The target surface considered here lay on an Arm DNA-binding domain-containing protein from Flavobacterium, where one side of a helix ran alongside β-strands and their adjoining loops. The binder was a nanobody (VHH).

Target sequence: MKRKVSILFYAKRAKANVNGLVPIYTRITINGKRIELSSNRFVEISKWSTEAGKMKGNSEEARSINNHLDMLRIQIIDMQMELGLT

Starting nanobody sequence: QVQLQESGGGLVQAGGSLRLSCAASGSGFILLEAGWYRQAPGKEREFVAGINVFGTTEYADSVKGRFTISRDNDTVYLQMNSLKPEDTAVYYCAAEVIFSDPSLGFRDYWGQGTQVTVSS

The two are predicted to dock like this:
Amino acid sequence: MKRKVSILFYAKRAKANVNGLVPIYTRITINGKRIELSSNRFVEISKWSTEAGKMKGNSEEARSINNHLDMLRIQIIDMQMELGLT
Amino acid sequence: QVQLQESGGGLVQAGGSLRLSCAASGSGFILLEAGWYRQAPGKEREFVAGINVFGTTEYADSVKGRFTISRDNDTVYLQMNSLKPEDTAVYYCAAEVIFSDPSLGFRDYWGQGTQVTVSS
Repeated sequence: MKRKVSILFYAKRAKANVNGLVPIYTRITINGKRIELSSNRFVEISKWSTEAGKMKGNSEEARSINNHLDMLRIQIIDMQMELGLT
Repeated sequence: QVQLQESGGGLVQAGGSLRLSCAASGSGFILLEAGWYRQAPGKEREFVAGINVFGTTEYADSVKGRFTISRDNDTVYLQMNSLKPEDTAVYYCAAEVIFSDPSLGFRDYWGQGTQVTVSS
């Protein structure tokens, strides 16, 4: 049986803090059902690329955030392998 | 499929500490989110603390700085320090899991609750 699994990183604008920073969330979708988990990182909305699912640019901040998101993606892949979801 | 078993409740004096545990048992699942809710007599159940699979935590304002949620595999802990009489409630563990069986998918589970009583 084949499962469709997708991962989306997005900035959840509705939860912006007082400094205008927006939390990054991870949406995991499996066979049309989804769960949304906080990714424990914040980004200035103008620096977030919705299309790329990451922070724009090559600054130290962008590298730190994007490396963190890459690590979360690896964790989700490991969960898929553990459960045999693919 | 999954059962949640709380433990660690009891009677404690104000200013004291308790540690609640919630053990998730079953097979073919991963704990994606878990947390604690509480319900005092005559009140609605309210969120206390949560932790997700990435280690991200969240706390109700009323417990920030006093309570700490943590996770070790399929067991979730709530360390409750500086307890106050208003913390008296039945504490429920809740979890959202993903099953390897595609017919089950995402499922939510609740424990049966553990009583915490804080005397003045």

Both chains were numbered sequentially, without an antibody numbering scheme. The target's helix contributed residues between L72 and L83, and its strands contributed residues between T26 and S38. All structures and binding changes were computed from modelled interfaces, and none was measured. Each mutant was built on, and compared with, the best design up to that point, called the current lead.

The G28W swap in CDR1 made predicted binding weaker. It replaced a flexible glycine with the bulkiest side chain, which may have constrained the loop. Neither this mutant nor the starting nanobody could be placed reliably on the target, so no contact explained the difference.

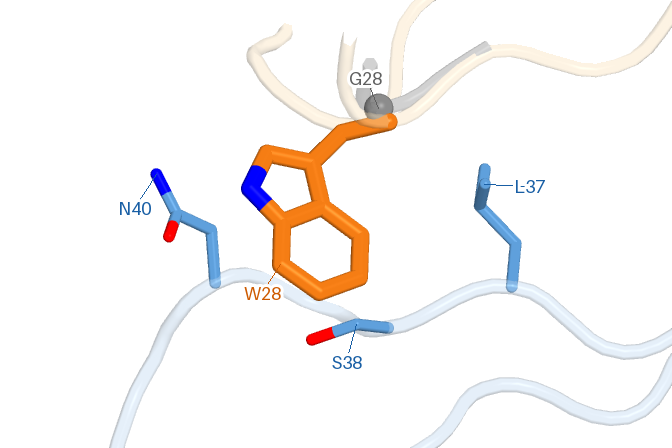
G28W near target L37, S38 and N40, with the old binder laid onto the new pose, the old side chain gray, the new one orange and target residues blue. Dashes in these pictures mark polar contacts in a single prediction; the text counts only contacts that most of the models share.

F29V+N52W+P102L, with a swap in each CDR, was expected to reduce affinity. It shrank an aromatic residue, put a large ring in place of a small amide and removed a proline's backbone restraint. The binding mode remained uncertain, and the three effects could not be separated.

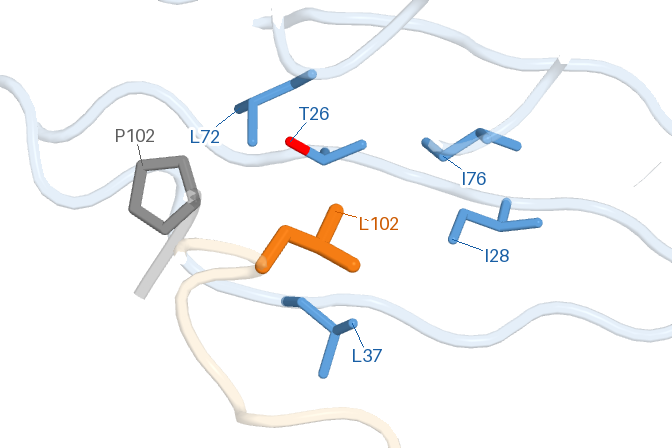
P102L near target T26, I28, L37, L72 and I76, with the old binder laid onto the new pose.

T56V in CDR2 was expected to enhance affinity. The nanobody now took up a well-defined position, with V56 resting against target S38 and N40. Valine has nearly the shape of threonine but carries a methyl in place of the hydroxyl, so this spot may have suited a small group that could be covered without needing a hydrogen-bond partner. This mutant became the current lead.

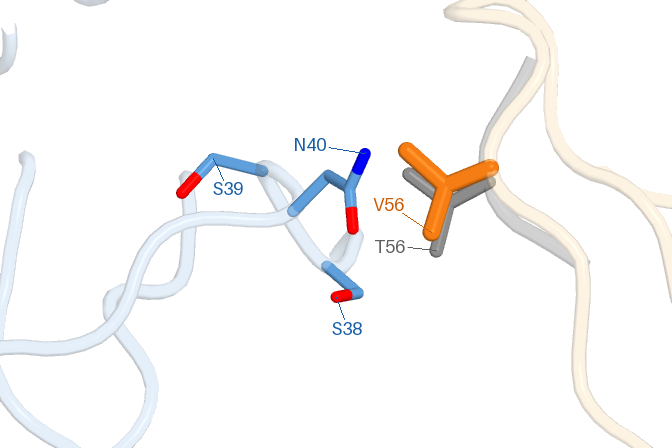
T56V beside target S38, S39 and N40.

For F54A+D101A+F106I, predicted binding was much weaker. In the current lead, F54 of CDR2 lay against target T26, L37, L72 and I76, spanning strands and helix. In CDR3, F106 covered target I30, K33, R34 and I35, while D101 only grazed target R3. The mutant had no dependable binding mode. Removing both rings from largely nonpolar patches was a plausible cause, although no swap was tested alone.

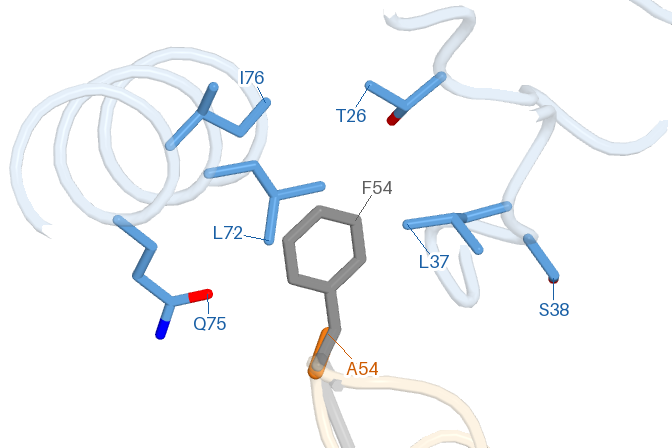
F54A among target T26, L37, L72 and I76, with the mutant laid onto the earlier pose.

F29A+L32A+N52L was also expected to hurt considerably. Binder F29 had brushed target L83, L32 had leaned on target I35, and N52 had formed a hydrogen bond to the backbone of target S38. The alanines removed nonpolar surface, the leucine side chain could not hydrogen-bond, and the model no longer settled on an arrangement. Any of these changes could have contributed.

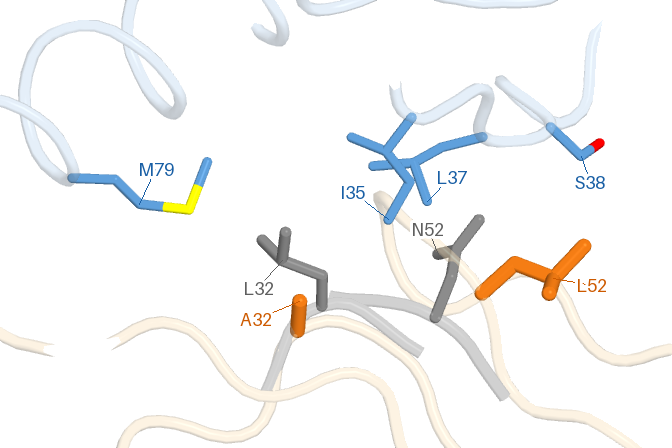
N52L and L32A near target I35, L37, S38 and M79, with the mutant laid onto the earlier pose.

With S100A alone, predicted binding was weaker. This CDR3 serine had sat against target L83, and the mutant's placement was uncertain. Alanine would ordinarily suit a leucine neighbor, so that contact did not explain the result. The hydroxyl may have helped shape the loop in this sequence context.

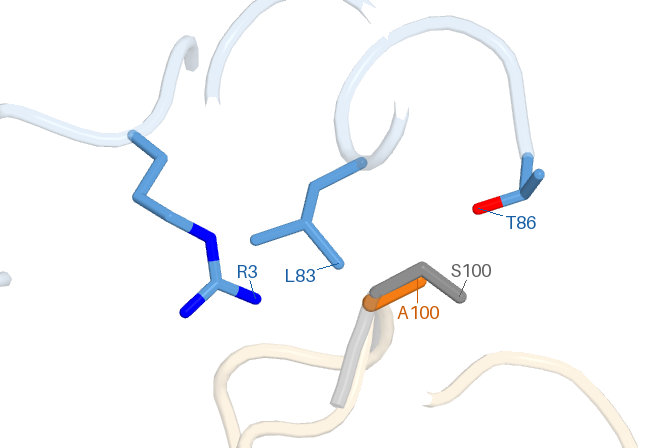
S100A near target R3, L83 and T86.

F29E was expected to reduce affinity sharply. Binder F29 had made only glancing contact with target L83, yet the glutamate mutant could not be positioned with confidence. So small a contact hardly accounted for the effect. The ring may have supported the fold of CDR1, or a charge may have been poorly tolerated near the helix's nonpolar face.

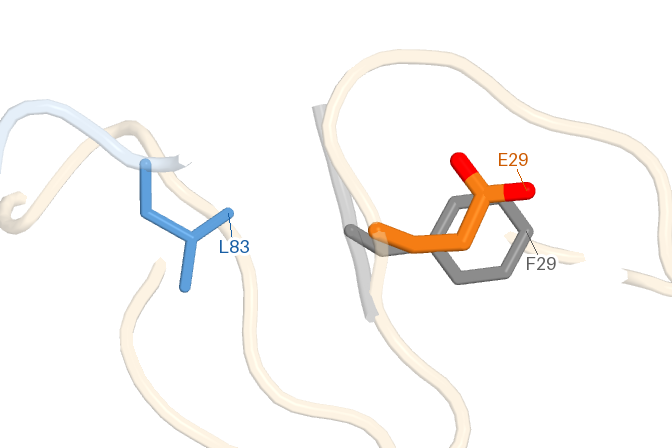
F29E near target L83, with the mutant laid onto the earlier pose.

The F54L+F99Y+F106P mutant had far weaker predicted binding, and its orientation was unresolved. Leucine kept position 54 hydrophobic but lacked the flat ring that had reached from target T26 and L37 to L72 and I76. Proline removed the ring lying over the target strands and restricted the CDR3 backbone. Binder F99 had bonded to target R3 through its backbone, which tyrosine could in principle also do, so the other two swaps seemed likelier causes.

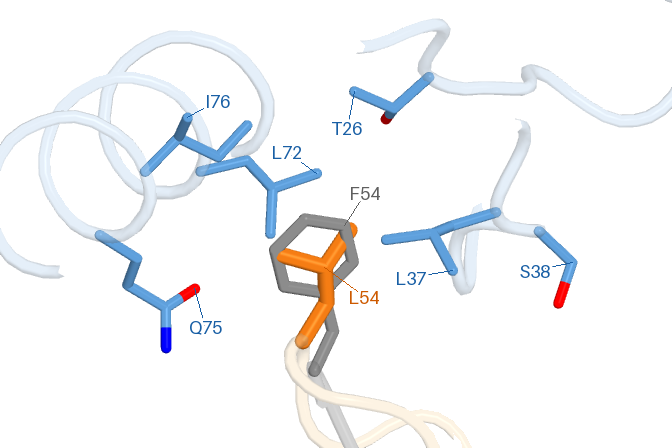
F54L among target T26, L37, L72, Q75 and I76.

I30L+E58D+S100L was expected to hurt by a wide margin. Binder I30 had rested on target M79, E82 and L83, and S100 on L83, while E58 had no persistent partner. No reliable complex emerged. Changing the branching at position 30 while enlarging position 100 may have crowded the area around target L83, though the individual effects were unknown.

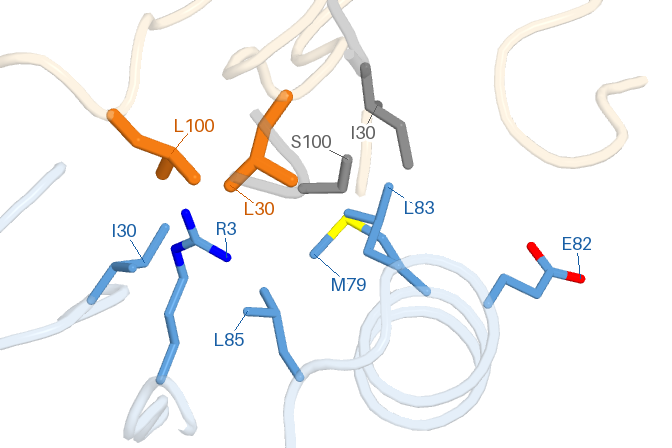
I30L and S100L near target M79, E82 and L83.

E96V in CDR3 weakened predicted binding. The glutamate had lain against target I35, and valine left the interface poorly defined. Although more hydrophobic, valine is shorter and branches close to the backbone, so it may have lacked the reach of glutamate's methylene groups.

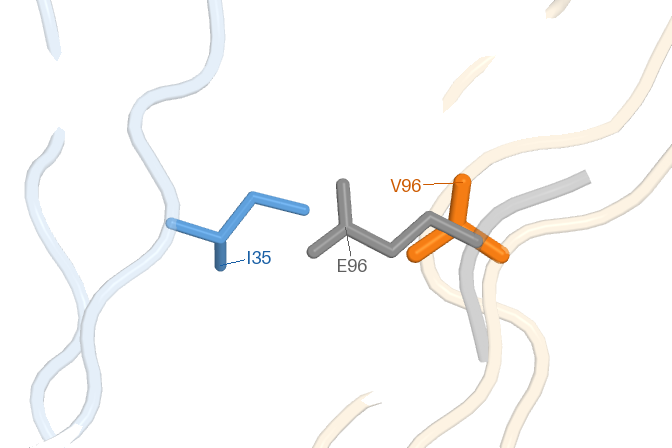
E96V beside target I35.

For I30E+F54L+F106I, the model predicted much weaker binding and gave no trustworthy placement. Binder position 30 had faced target M79, E82 and L83, so a glutamate there could have been repelled by E82. The other swaps again traded the rings over target L37 and I35 for smaller aliphatic groups. Both explanations were reasonable, and this mutant could not distinguish them.

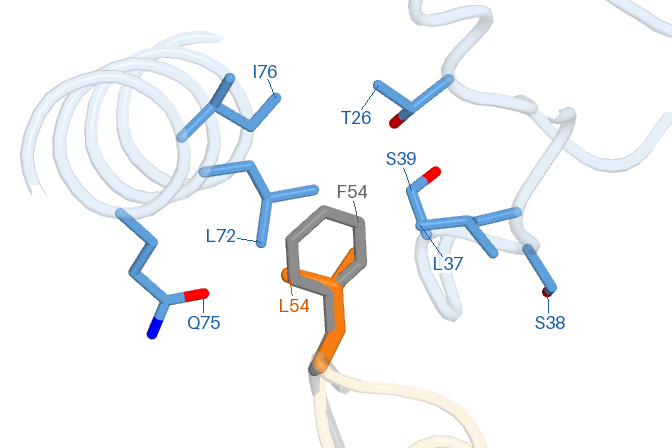
F54L near target T26, L37, L72 and I76, with the mutant laid onto the earlier pose.

E33R in CDR1 was expected to reduce affinity greatly. Binder E33 had been in contact with target L37, whereas the arginine mutant had no settled position. The swap both lengthened the side chain and reversed its charge, and either might have been hard to accommodate.

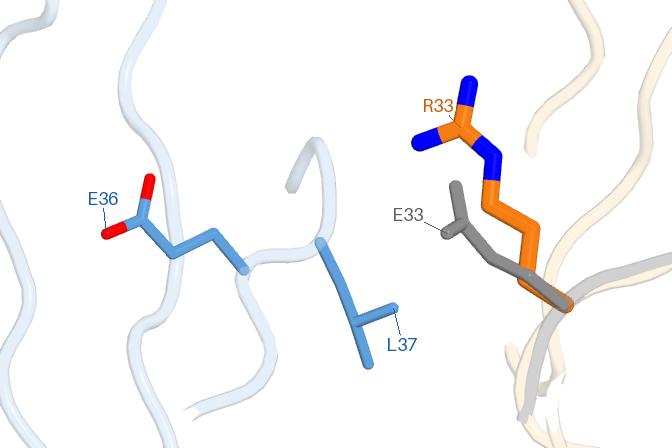
E33R near target E36 and L37, with the mutant laid onto the earlier pose.

E33L, at the same position, made predicted binding much weaker too. Leucine might have seemed a natural partner for target L37, but the complex was again ill-defined. Charge reversal therefore could not be the whole explanation at this site, and glutamate's shape or polar end probably mattered.

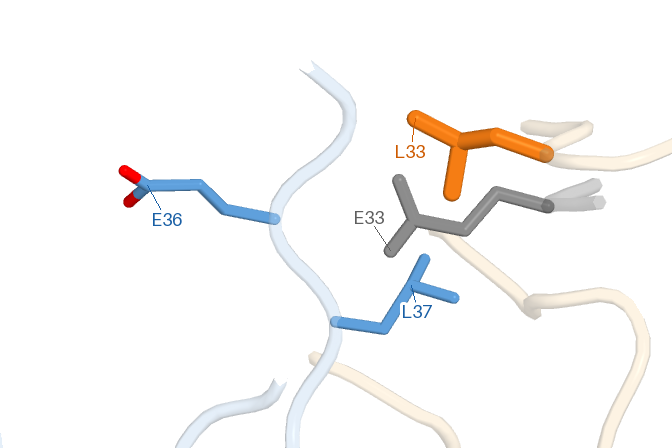
E33L near target E36 and L37.

E33T was expected to hurt, though less severely than the arginine or leucine swap. It too failed to give a reliable arrangement against target L37. A small polar residue may have been less disruptive than a long cationic or a nonpolar one, but the contact with L37 did not explain why glutamate outranked all three.

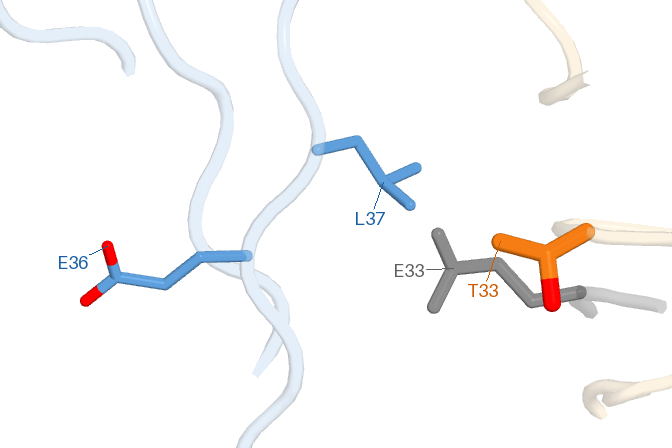
E33T near target E36 and L37.

N52L on its own gave far weaker predicted binding. The asparagine had been hydrogen-bonded to the backbone of target S38, and with leucine the binding mode became uncertain. Because the two residues are similar in size, the result pointed to the amide, which could satisfy a backbone group on the target strand. This swap could have accounted for much of the loss in F29A+L32A+N52L.

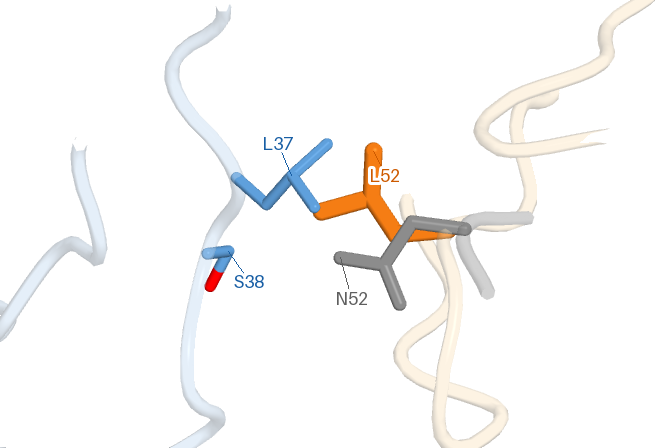
N52L near target L37 and S38, with the mutant laid onto the earlier pose.

I30R+I98L+F99L was expected to enhance affinity greatly. Binder R30 kept the contacts that isoleucine had made with target M79 and L83 and added a salt bridge to E82. Arginine's long aliphatic stem and charged tip suited this mixed patch. In CDR3, L98 retained contact with target I30 and L83 and also reached M79, while L99 gave up the backbone hydrogen bond to target R3 and only skimmed L83.

Elsewhere, binder L32 gained contact with target M79, N52 with L37, and the V53 backbone formed a hydrogen bond to Q75. The nanobody thus appeared to sit more fully against the helix. The salt bridge was an attractive explanation, but its share could not be isolated. All three swaps were carried into the current lead.

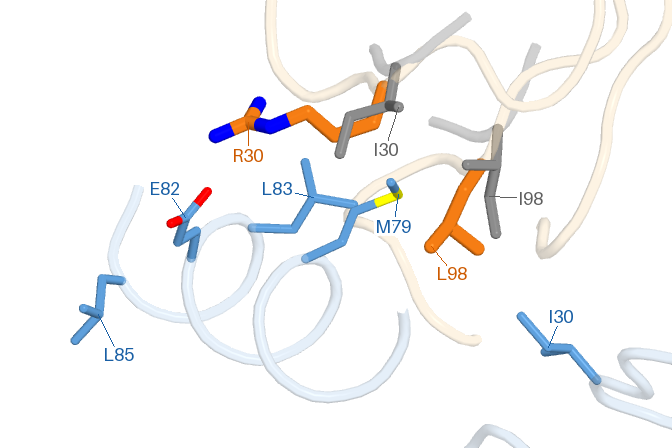
I30R and I98L near target I30, M79, E82 and L83.

With S100A+D101Q+R107A, all in CDR3, predicted binding was stronger. A100 lay against target L83 as serine had, and neither position 101 nor 107 had a lasting target contact before or after. The changes appeared at other residues. Binder L104 gained contacts with target I30 and Q80, while L98 lost its contact with target I30, N52 lost that with L37, and P102 lost a backbone hydrogen bond to N31.

The benefit may therefore have come from a repositioned loop. S100A alone had been expected to hurt in an earlier lead, so either its effect depended on context or its companions outweighed it. The three swaps were kept.

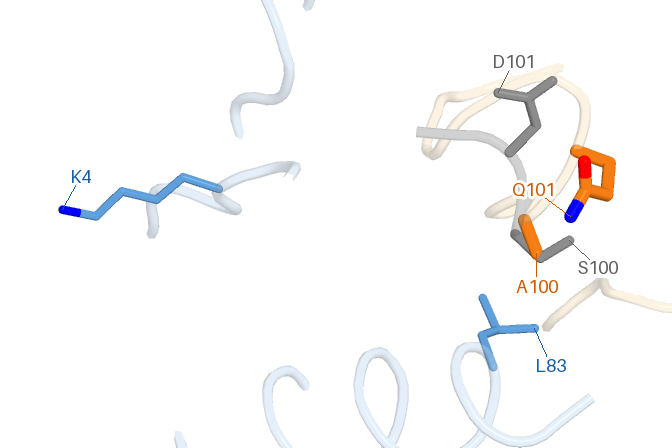
S100A and D101Q near target K4 and L83.

The best design overall was T56V+I30R+I98L+F99L+S100A+D101Q+R107A. Its modelled interface was well defined, and its predicted binding was much stronger than that of the starting nanobody.

Final nanobody sequence: QVQLQESGGGLVQAGGSLRLSCAASGSGFRLLEAGWYRQAPGKEREFVAGINVFGVTEYADSVKGRFTISRDNDTVYLQMNSLKPEDTAVYYCAAEVLLAQPSLGFADYWGQGTQVTVSS

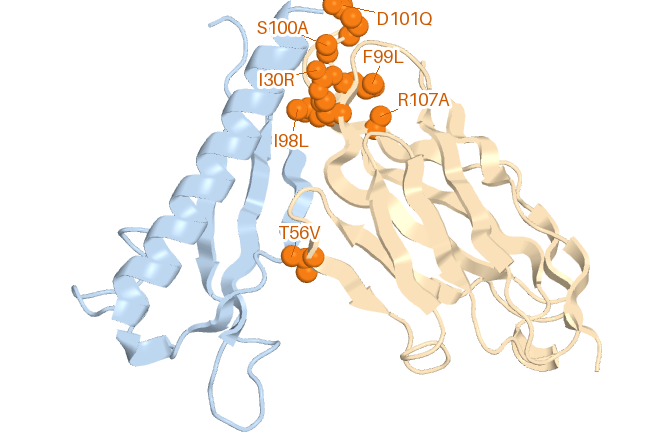
The final complex, with the target pale blue, the binder pale orange and side chains that differ from the start shown as orange spheres.

Taken together, the predictions favored nonpolar coverage of the target's helix and strands, with a few well-placed polar groups. Binder F54 bridged target T26 and L37 to L72, Q75 and I76, and F106 covered target I28, I30, K33, R34 and I35. Aromatic rings appeared to suit both positions, although they were only ever replaced in combination. Around target M79 and L83, the preferred design placed aliphatic side chains at binder positions 32, 53, 98 and 100, along with an arginine at 30 that paired with target E82. Binder L104 extended the coverage to target R3, I30 and Q80.

Single swaps gave the clearest guidance. The predictions favored valine over threonine at binder position 56, a hydrogen-bonding asparagine at 52 opposite the target S38 backbone, and the original glutamates at 33 and 96. They argued against an acidic residue at 29 and, less directly, against one at 30 or smaller side chains at 54 and 106. Added hydrophobicity was not enough in itself, since E33L, N52L and E96V were each expected to reduce affinity.